# Side-chain changes in a minibinder against SPINDLY

The target is UDP-N-acetylglucosamine--peptide N-acetylglucosaminyltransferase SPINDLY from Salvia splendens.

Target sequence: MYQKALKADPTYKLAAECLAIVLTDLGTSLKLAGNTQEGIQKYYEAVKIDPHYDPAYYNLGVVYSEMMQYDTTLNCYEKAAIERPMYVEAYCNMGVIYKNRGDLESAIAYV

Starting minibinder sequence: SLSAIVLELMETYSAEEIREIFKRAMKAVKELVKENGLDDDPLVQELVKKLEKRIDTQLEKVEAVFAQ

Predicted complex (target, then binder):
Amino acid sequence: MYQKALKADPTYKLAAECLAIVLTDLGTSLKLAGNTQEGIQKYYEAVKIDPHYDPAYYNLGVVYSEMMQYDTTLNCYEKAAIERPMYVEAYCNMGVIYKNRGDLESAIAYV
Amino acid sequence: SLSAIVLELMETYSAEEIREIFKRAMKAVKELVKENGLDDDPLVQELVKKLEKRIDTQLEKVEAVFAQ
């Protein structure tokens, strides 16, 4: 199987992005309906299909922040920021977490 | 992002070719949704419809640029 060549195909690349969009939006709808773990699973499915799909990483950060799992939150936001330079929302949320921990050097770096 | 993919495609493909690429991609998405048993879920149907509208908007912008 020529998986690398298939992934270079513009139809495949676009389909992966489109499916990641659908899965991420489904994940958010599930989370809002109270099905948080199913929502998280959909976000992970989205990044499995498209590893560069930054909104899914960001949304994972949001849901883990709501669960007060801040180390995981920071990891997710960092991944989102790697995929989207100048991801202002991710950097701002990371800054707030670092500020609340008293790590002012890290907090200033993201403001 | 979808817009970044569109801009990259415009470096290589005509507006007609880009429209065909999107058509094939959406067909693949709908087949995957069906394979996963999600095609009957009204929420999934609405999300796919919203995606198609976003794609149509992107294609209109592409066609307008190429017409200049």

All structures and all gains, losses and neutral effects described here are computed, not measured.

(1) With binder tyrosine 13 changed to phenylalanine and arginine 54 to serine, predicted binding is weaker than for the starting sequence. Phe13 still rests on target Pro10, while Ser54 loses a marginal contact with target Ile21. These small differences do not clearly explain the loss, and the starting design remains the parent sequence.

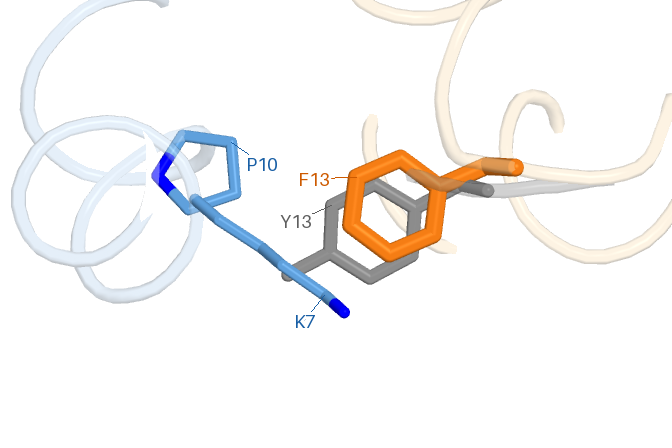
Tyrosine 13 to phenylalanine near target Lys7 and Pro10, with the old side chain gray, the new one orange and target residues blue. These views use one predicted model apiece and draw its polar contacts as dashes; a bond that most other predictions lack is treated as absent in the text.

(2) The variant carrying leucine 32 to methionine and lysine 53 to arginine is predicted to bind more tightly than the parent sequence. Met32 lies against target Leu19 as leucine did, and position 53 makes no lasting contact with either residue, so the contacts leave the gain unexplained. Both changes are carried forward.

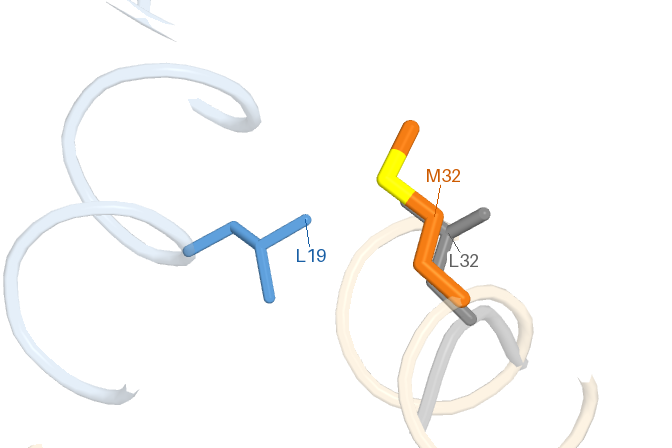
Leucine 32 to methionine beside target Leu19.

(3) Changing leucine 9 to methionine and alanine 28 to isoleucine leaves a much stronger predicted binder. Met9 firms up a glancing contact with target Pro10. Where alanine only grazed target Ala15, Ile28 covers both it and Tyr12, and binder Met26 now meets target Cys18. Burial of more nonpolar surface probably underlies the gain, although neither change is isolated. Both enter the parent sequence.

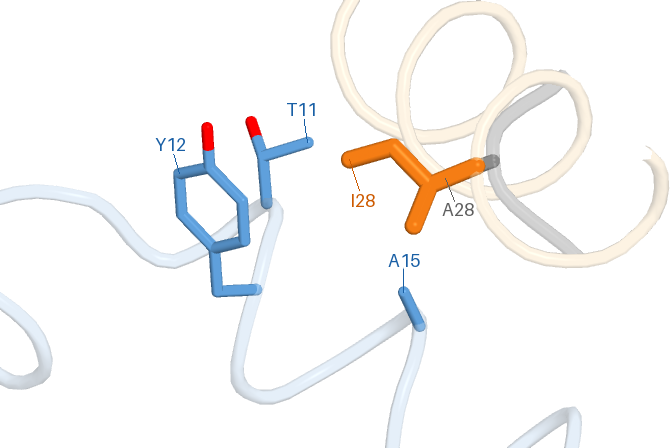
Alanine 28 to isoleucine with target Thr11, Tyr12 and Ala15.

(4) Were the binder to take on arginine 24 to serine and valine 29 to tyrosine, the expected result would be weaker binding. In helix 2, Ser24 loses the hydrogen bond to target Thr11. Tyr29 adds target Cys18 and Val22 to valine's contacts with Ala15 and Leu19, but binder Ile28 leaves target Tyr12 and binder Val48 leaves target Val22. The large ring may displace its neighbours, and the variant is set aside.

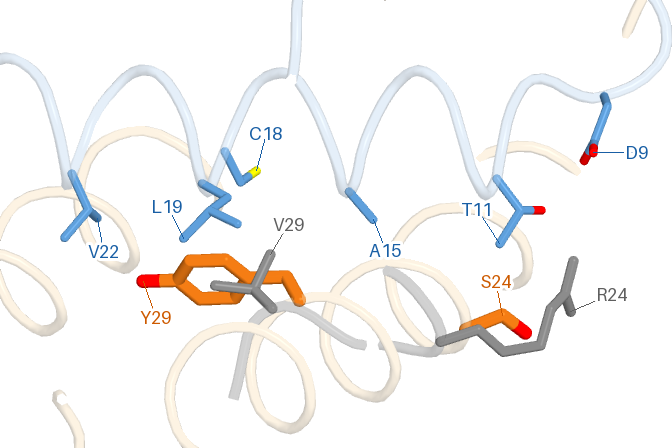
Valine 29 to tyrosine and arginine 24 to serine, with target residues including Thr11, Ala15, Leu19 and Val22.

(5) Introducing leucine 2 to methionine and isoleucine 55 to alanine leaves predicted affinity about the same. Both original side chains only brush the target around Cys18, and neither replacement holds a contact. Binder Met26 and Val48 also part from target Cys18 and Val22, respectively, at no evident cost. Neither change is kept.

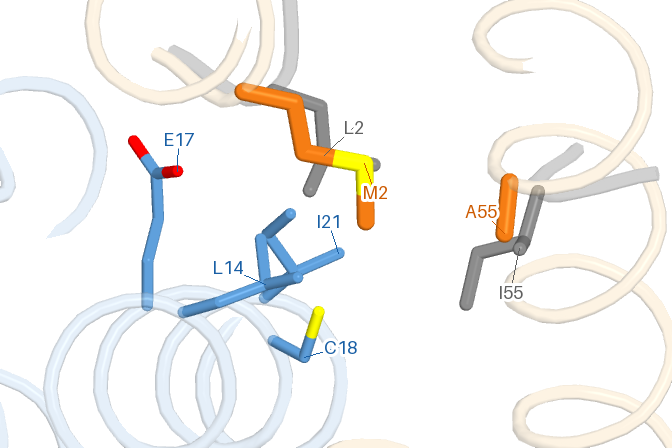
Leucine 2 to methionine and isoleucine 55 to alanine near target Leu14, Glu17, Cys18 and Ile21.

(6) With glutamate 8 to aspartate and valine 44 to leucine in place, modelled binding is similar to that of the parent sequence. The shorter Asp8 loses the salt bridge to target Lys13, while Leu44 reaches target Val22 as well as Leu26. These effects may cancel, or each may be minor. The parent sequence stands.

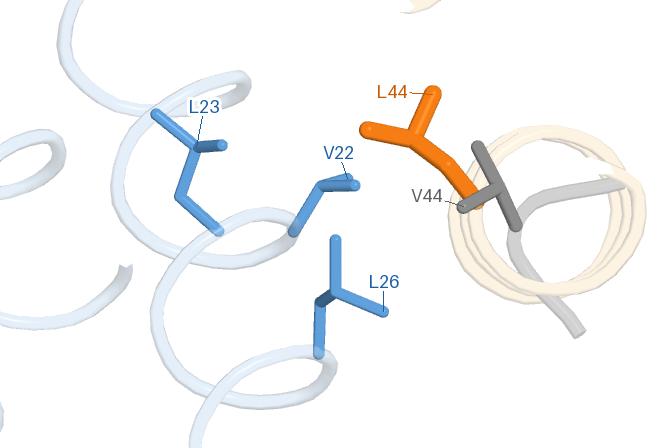
Valine 44 to leucine with target Val22, Leu23 and Leu26.

(7) The variant combining alanine 25 to serine, methionine 26 to valine, isoleucine 28 to valine and valine 44 to isoleucine is predicted to bind less tightly. Binder Ser25 gains a hydrogen bond to the backbone of target Thr11, and Ile44 stays on target Leu26. However, Val26 loses target Cys18 and Val28 loses target Tyr12. Thinner nonpolar coverage by helix 2 is a plausible cause, and the changes are dropped.

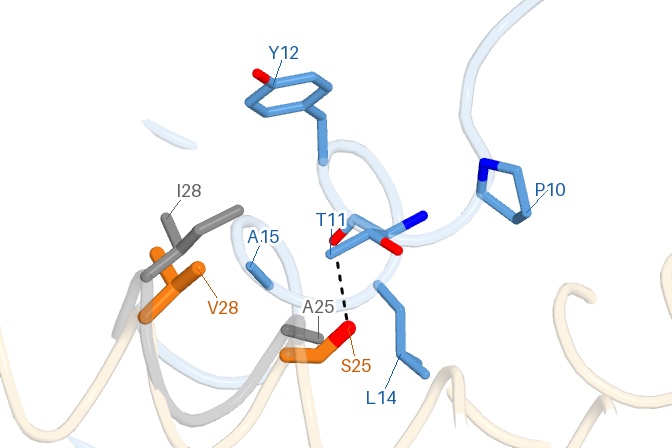
Alanine 25 to serine and isoleucine 28 to valine near target Thr11, Tyr12, Leu14 and Ala15.

(8) Changing isoleucine 5 to serine, leucine 43 to isoleucine, leucine 51 to valine and isoleucine 55 to leucine yields a stronger predicted binder. Ser5 trades nonpolar contact for a hydrogen bond to target Glu17, whose carboxylate suits a hydroxyl partner. In helix 3, Leu55 settles against target Leu14 and Cys18, Val51 retains target Cys18, Ile21 and Val22, and Ile43 loosens from target Leu26 and Ser29. The credit cannot be divided, and all four changes are carried forward.

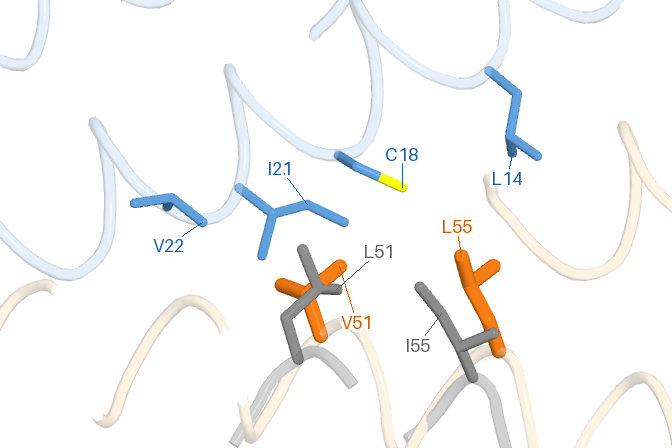
Leucine 51 to valine and isoleucine 55 to leucine with target Leu14, Cys18, Ile21 and Val22.

(9) Were the binder to adopt serine 5 to asparagine, isoleucine 28 to phenylalanine, valine 44 to methionine and leucine 47 to isoleucine, predicted binding would fall. Asn5 preserves the hydrogen bond to target Glu17, and Met44 and Ile47 both add target Val22. Phe28, however, shifts from target Tyr12 to Leu19, while binder Leu2 loses target Glu17 and Ile21. The disruption may outweigh the added contact, and nothing is retained.

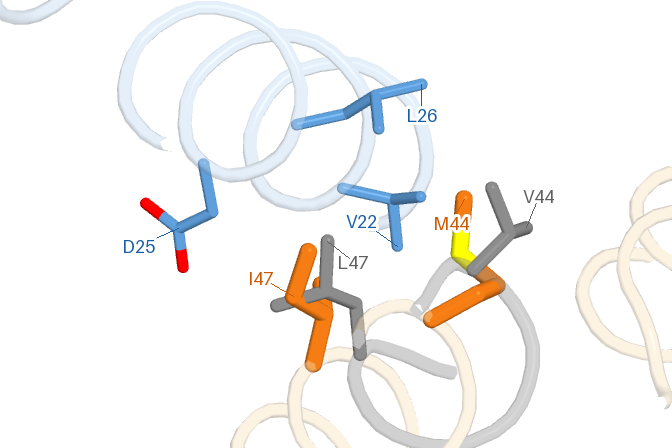
Leucine 47 to isoleucine and valine 44 to methionine with target Val22, Asp25 and Leu26.

(10) Introducing arginine 24 to isoleucine and leucine 55 to tyrosine greatly decreases computed affinity. Ile24 touches target Thr11 without the former hydrogen bond. Tyr55 keeps target Leu14 and Cys18, but binder Leu2 loses target Glu17 and Ile21, and binder Met9 loses target Leu14. This suggests that the bulky ring crowds helix 1 away, and the variant is discarded.

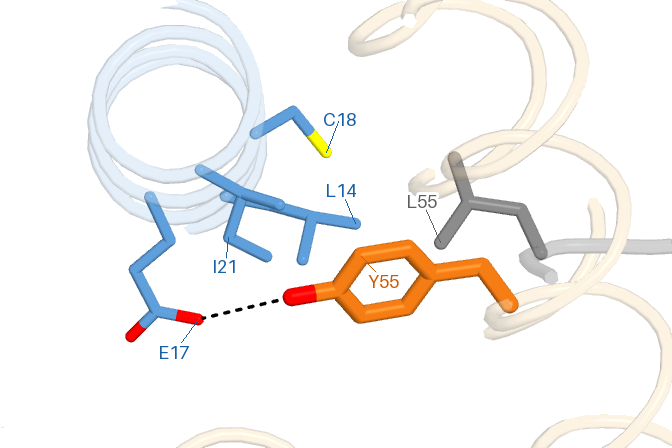
Leucine 55 to tyrosine among target Leu14, Glu17, Cys18 and Ile21.

(11) With serine 5 to arginine, phenylalanine 22 to methionine, methionine 32 to leucine and lysine 61 to arginine in place, predicted binding is about the same. Arg5 forms a salt bridge with target Glu17, while that between binder Glu8 and target Lys13 disappears. Met22 and Leu32 keep their respective target partners, Leu14 and Leu19, and Arg61 makes no stable contact. The parent sequence is kept.

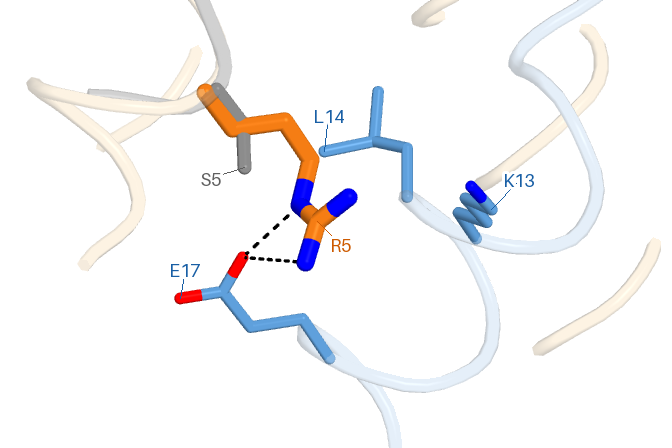
Serine 5 to arginine with target Lys13, Leu14 and Glu17.

(12) The variant with serine 1 to asparagine and serine 5 to arginine is expected to bind about as tightly as the parent sequence. Asn1 gives up a faint contact with target Glu17. Arg5 again pairs with that glutamate as binder Glu8 loses target Lys13, so exchanging salt bridges seems to offer no net benefit. Neither change is adopted.

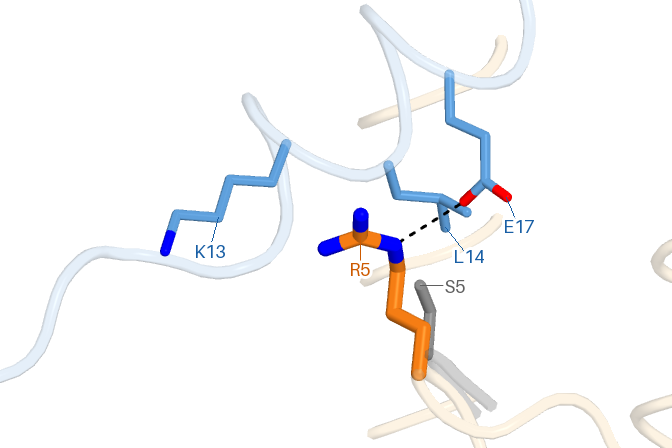
Serine 5 to arginine beside target Lys13, Leu14 and Glu17.

(13) Changing arginine 54 to glutamine and valine 65 to isoleucine leaves a comparable predicted binder. Position 54 skims target Ile21 with either side chain, and position 65 stays off the interface, consistent with the neutral result. The parent sequence continues unaltered.

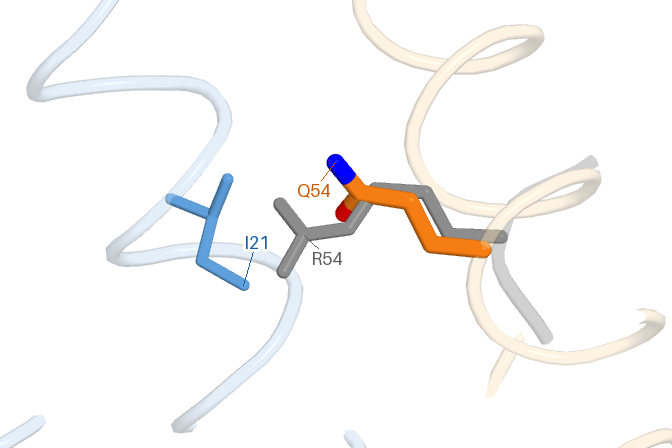
Arginine 54 to glutamine near target Ile21.

(14) Were the binder to take on leucine 47 to alanine and lysine 50 to glycine, modelled binding would weaken. Ala47 touches target Val22 and Asp25 but no longer Leu26, and Gly50 loses a slight contact with target Asp25. Reduced nonpolar burial and glycine's tendency to destabilize helices could both contribute. The changes are dropped.

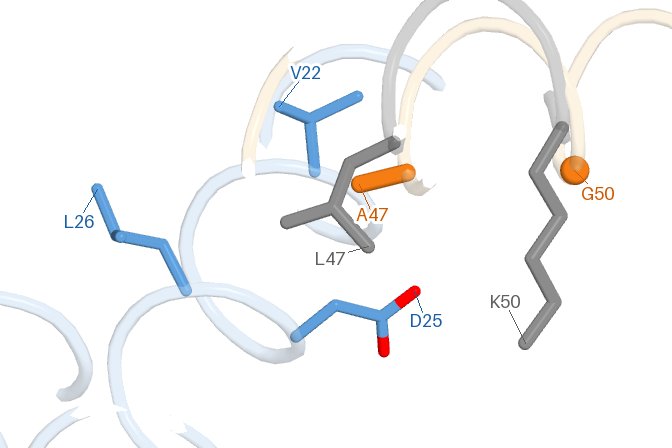
Leucine 47 to alanine and lysine 50 to glycine with target Val22, Asp25 and Leu26.

(15) Introducing glutamate 8 to tryptophan and arginine 24 to leucine leaves computed affinity essentially unchanged. The salt bridge to target Lys13 and the hydrogen bond to target Thr11 both vanish, and the new side chains only graze the surface. Both polar links thus appear dispensable, which points toward the tyrosines as the likelier causes in variants 4 and 10. The parent sequence stands.

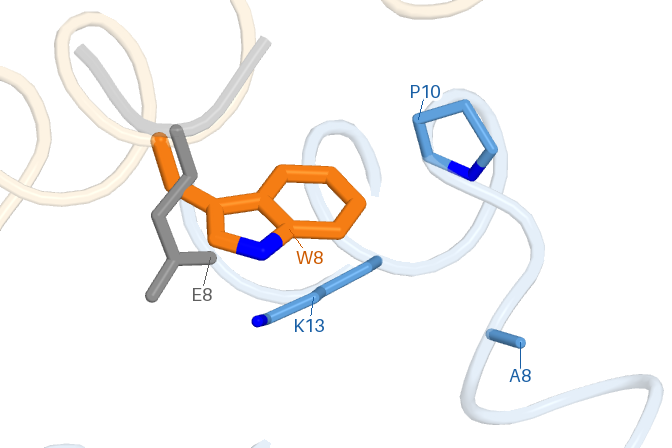
Glutamate 8 to tryptophan near target Ala8, Pro10 and Lys13.

(16) With leucine 2 to tryptophan and isoleucine 43 to alanine in place, predicted binding is weaker. Trp2 adds target Cys18 to leucine's contacts with Glu17 and Ile21, while Ala43 loses light contact with target Leu26 and Ser29. The contacts do not settle which change is responsible, and neither is kept.

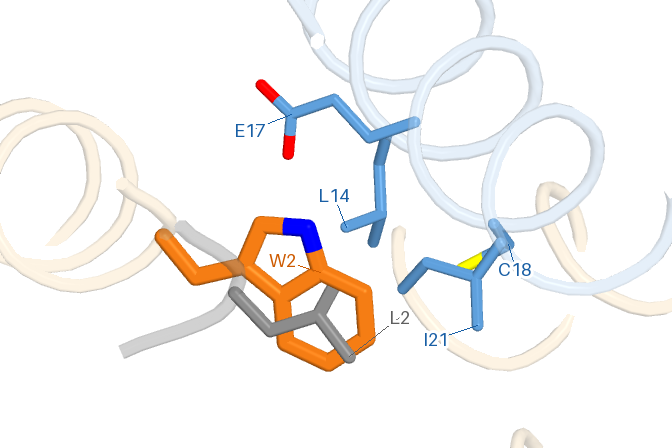
Leucine 2 to tryptophan with target Leu14, Glu17, Cys18 and Ile21.

The best design overall is variant 8, which includes the changes from variants 2 and 3. It has a confidently modelled interface and is predicted to bind far better than the starting design.

Final sequence: SLSASVLEMMETYSAEEIREIFKRAMKIVKEMVKENGLDDDPIVQELVKKVERRLDTQLEKVEAVFAQ

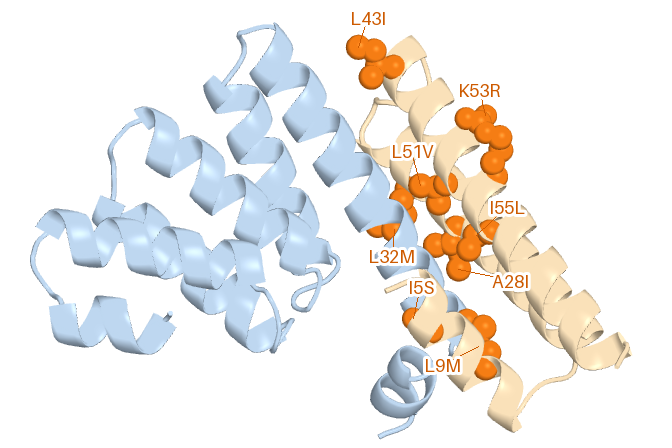
The whole final complex, with the target pale blue, the binder pale orange and side chains that differ from the start as orange spheres.

The predictions favor a mostly nonpolar binder face along the target's helical surface. Binder Met9, Tyr13, Ile21 and Phe22 together cover target Pro10 and Leu14. In helix 2, Ala25, Ile28 and Val29 surround target Ala15, with Ile28 extending to target Tyr12, and methionine or leucine at position 32 meets target Leu19. In helix 3, Val44, Leu47, Val48, Val51 and Leu55 supply medium-sized aliphatic side chains to the target strip of Leu14, Cys18, Ile21, Val22 and Leu26. At the edge, serine or arginine at binder position 5 complements target Glu17, whereas the polar links from positions 8 and 24 seem optional.

Because every variant combines changes, advice on single positions remains an inference. Within that limit, the predictions favor keeping isoleucine at binder position 28 and leucine at 47, and avoiding glycine within helix 3 and aromatic rings at positions 2, 28, 29 and 55.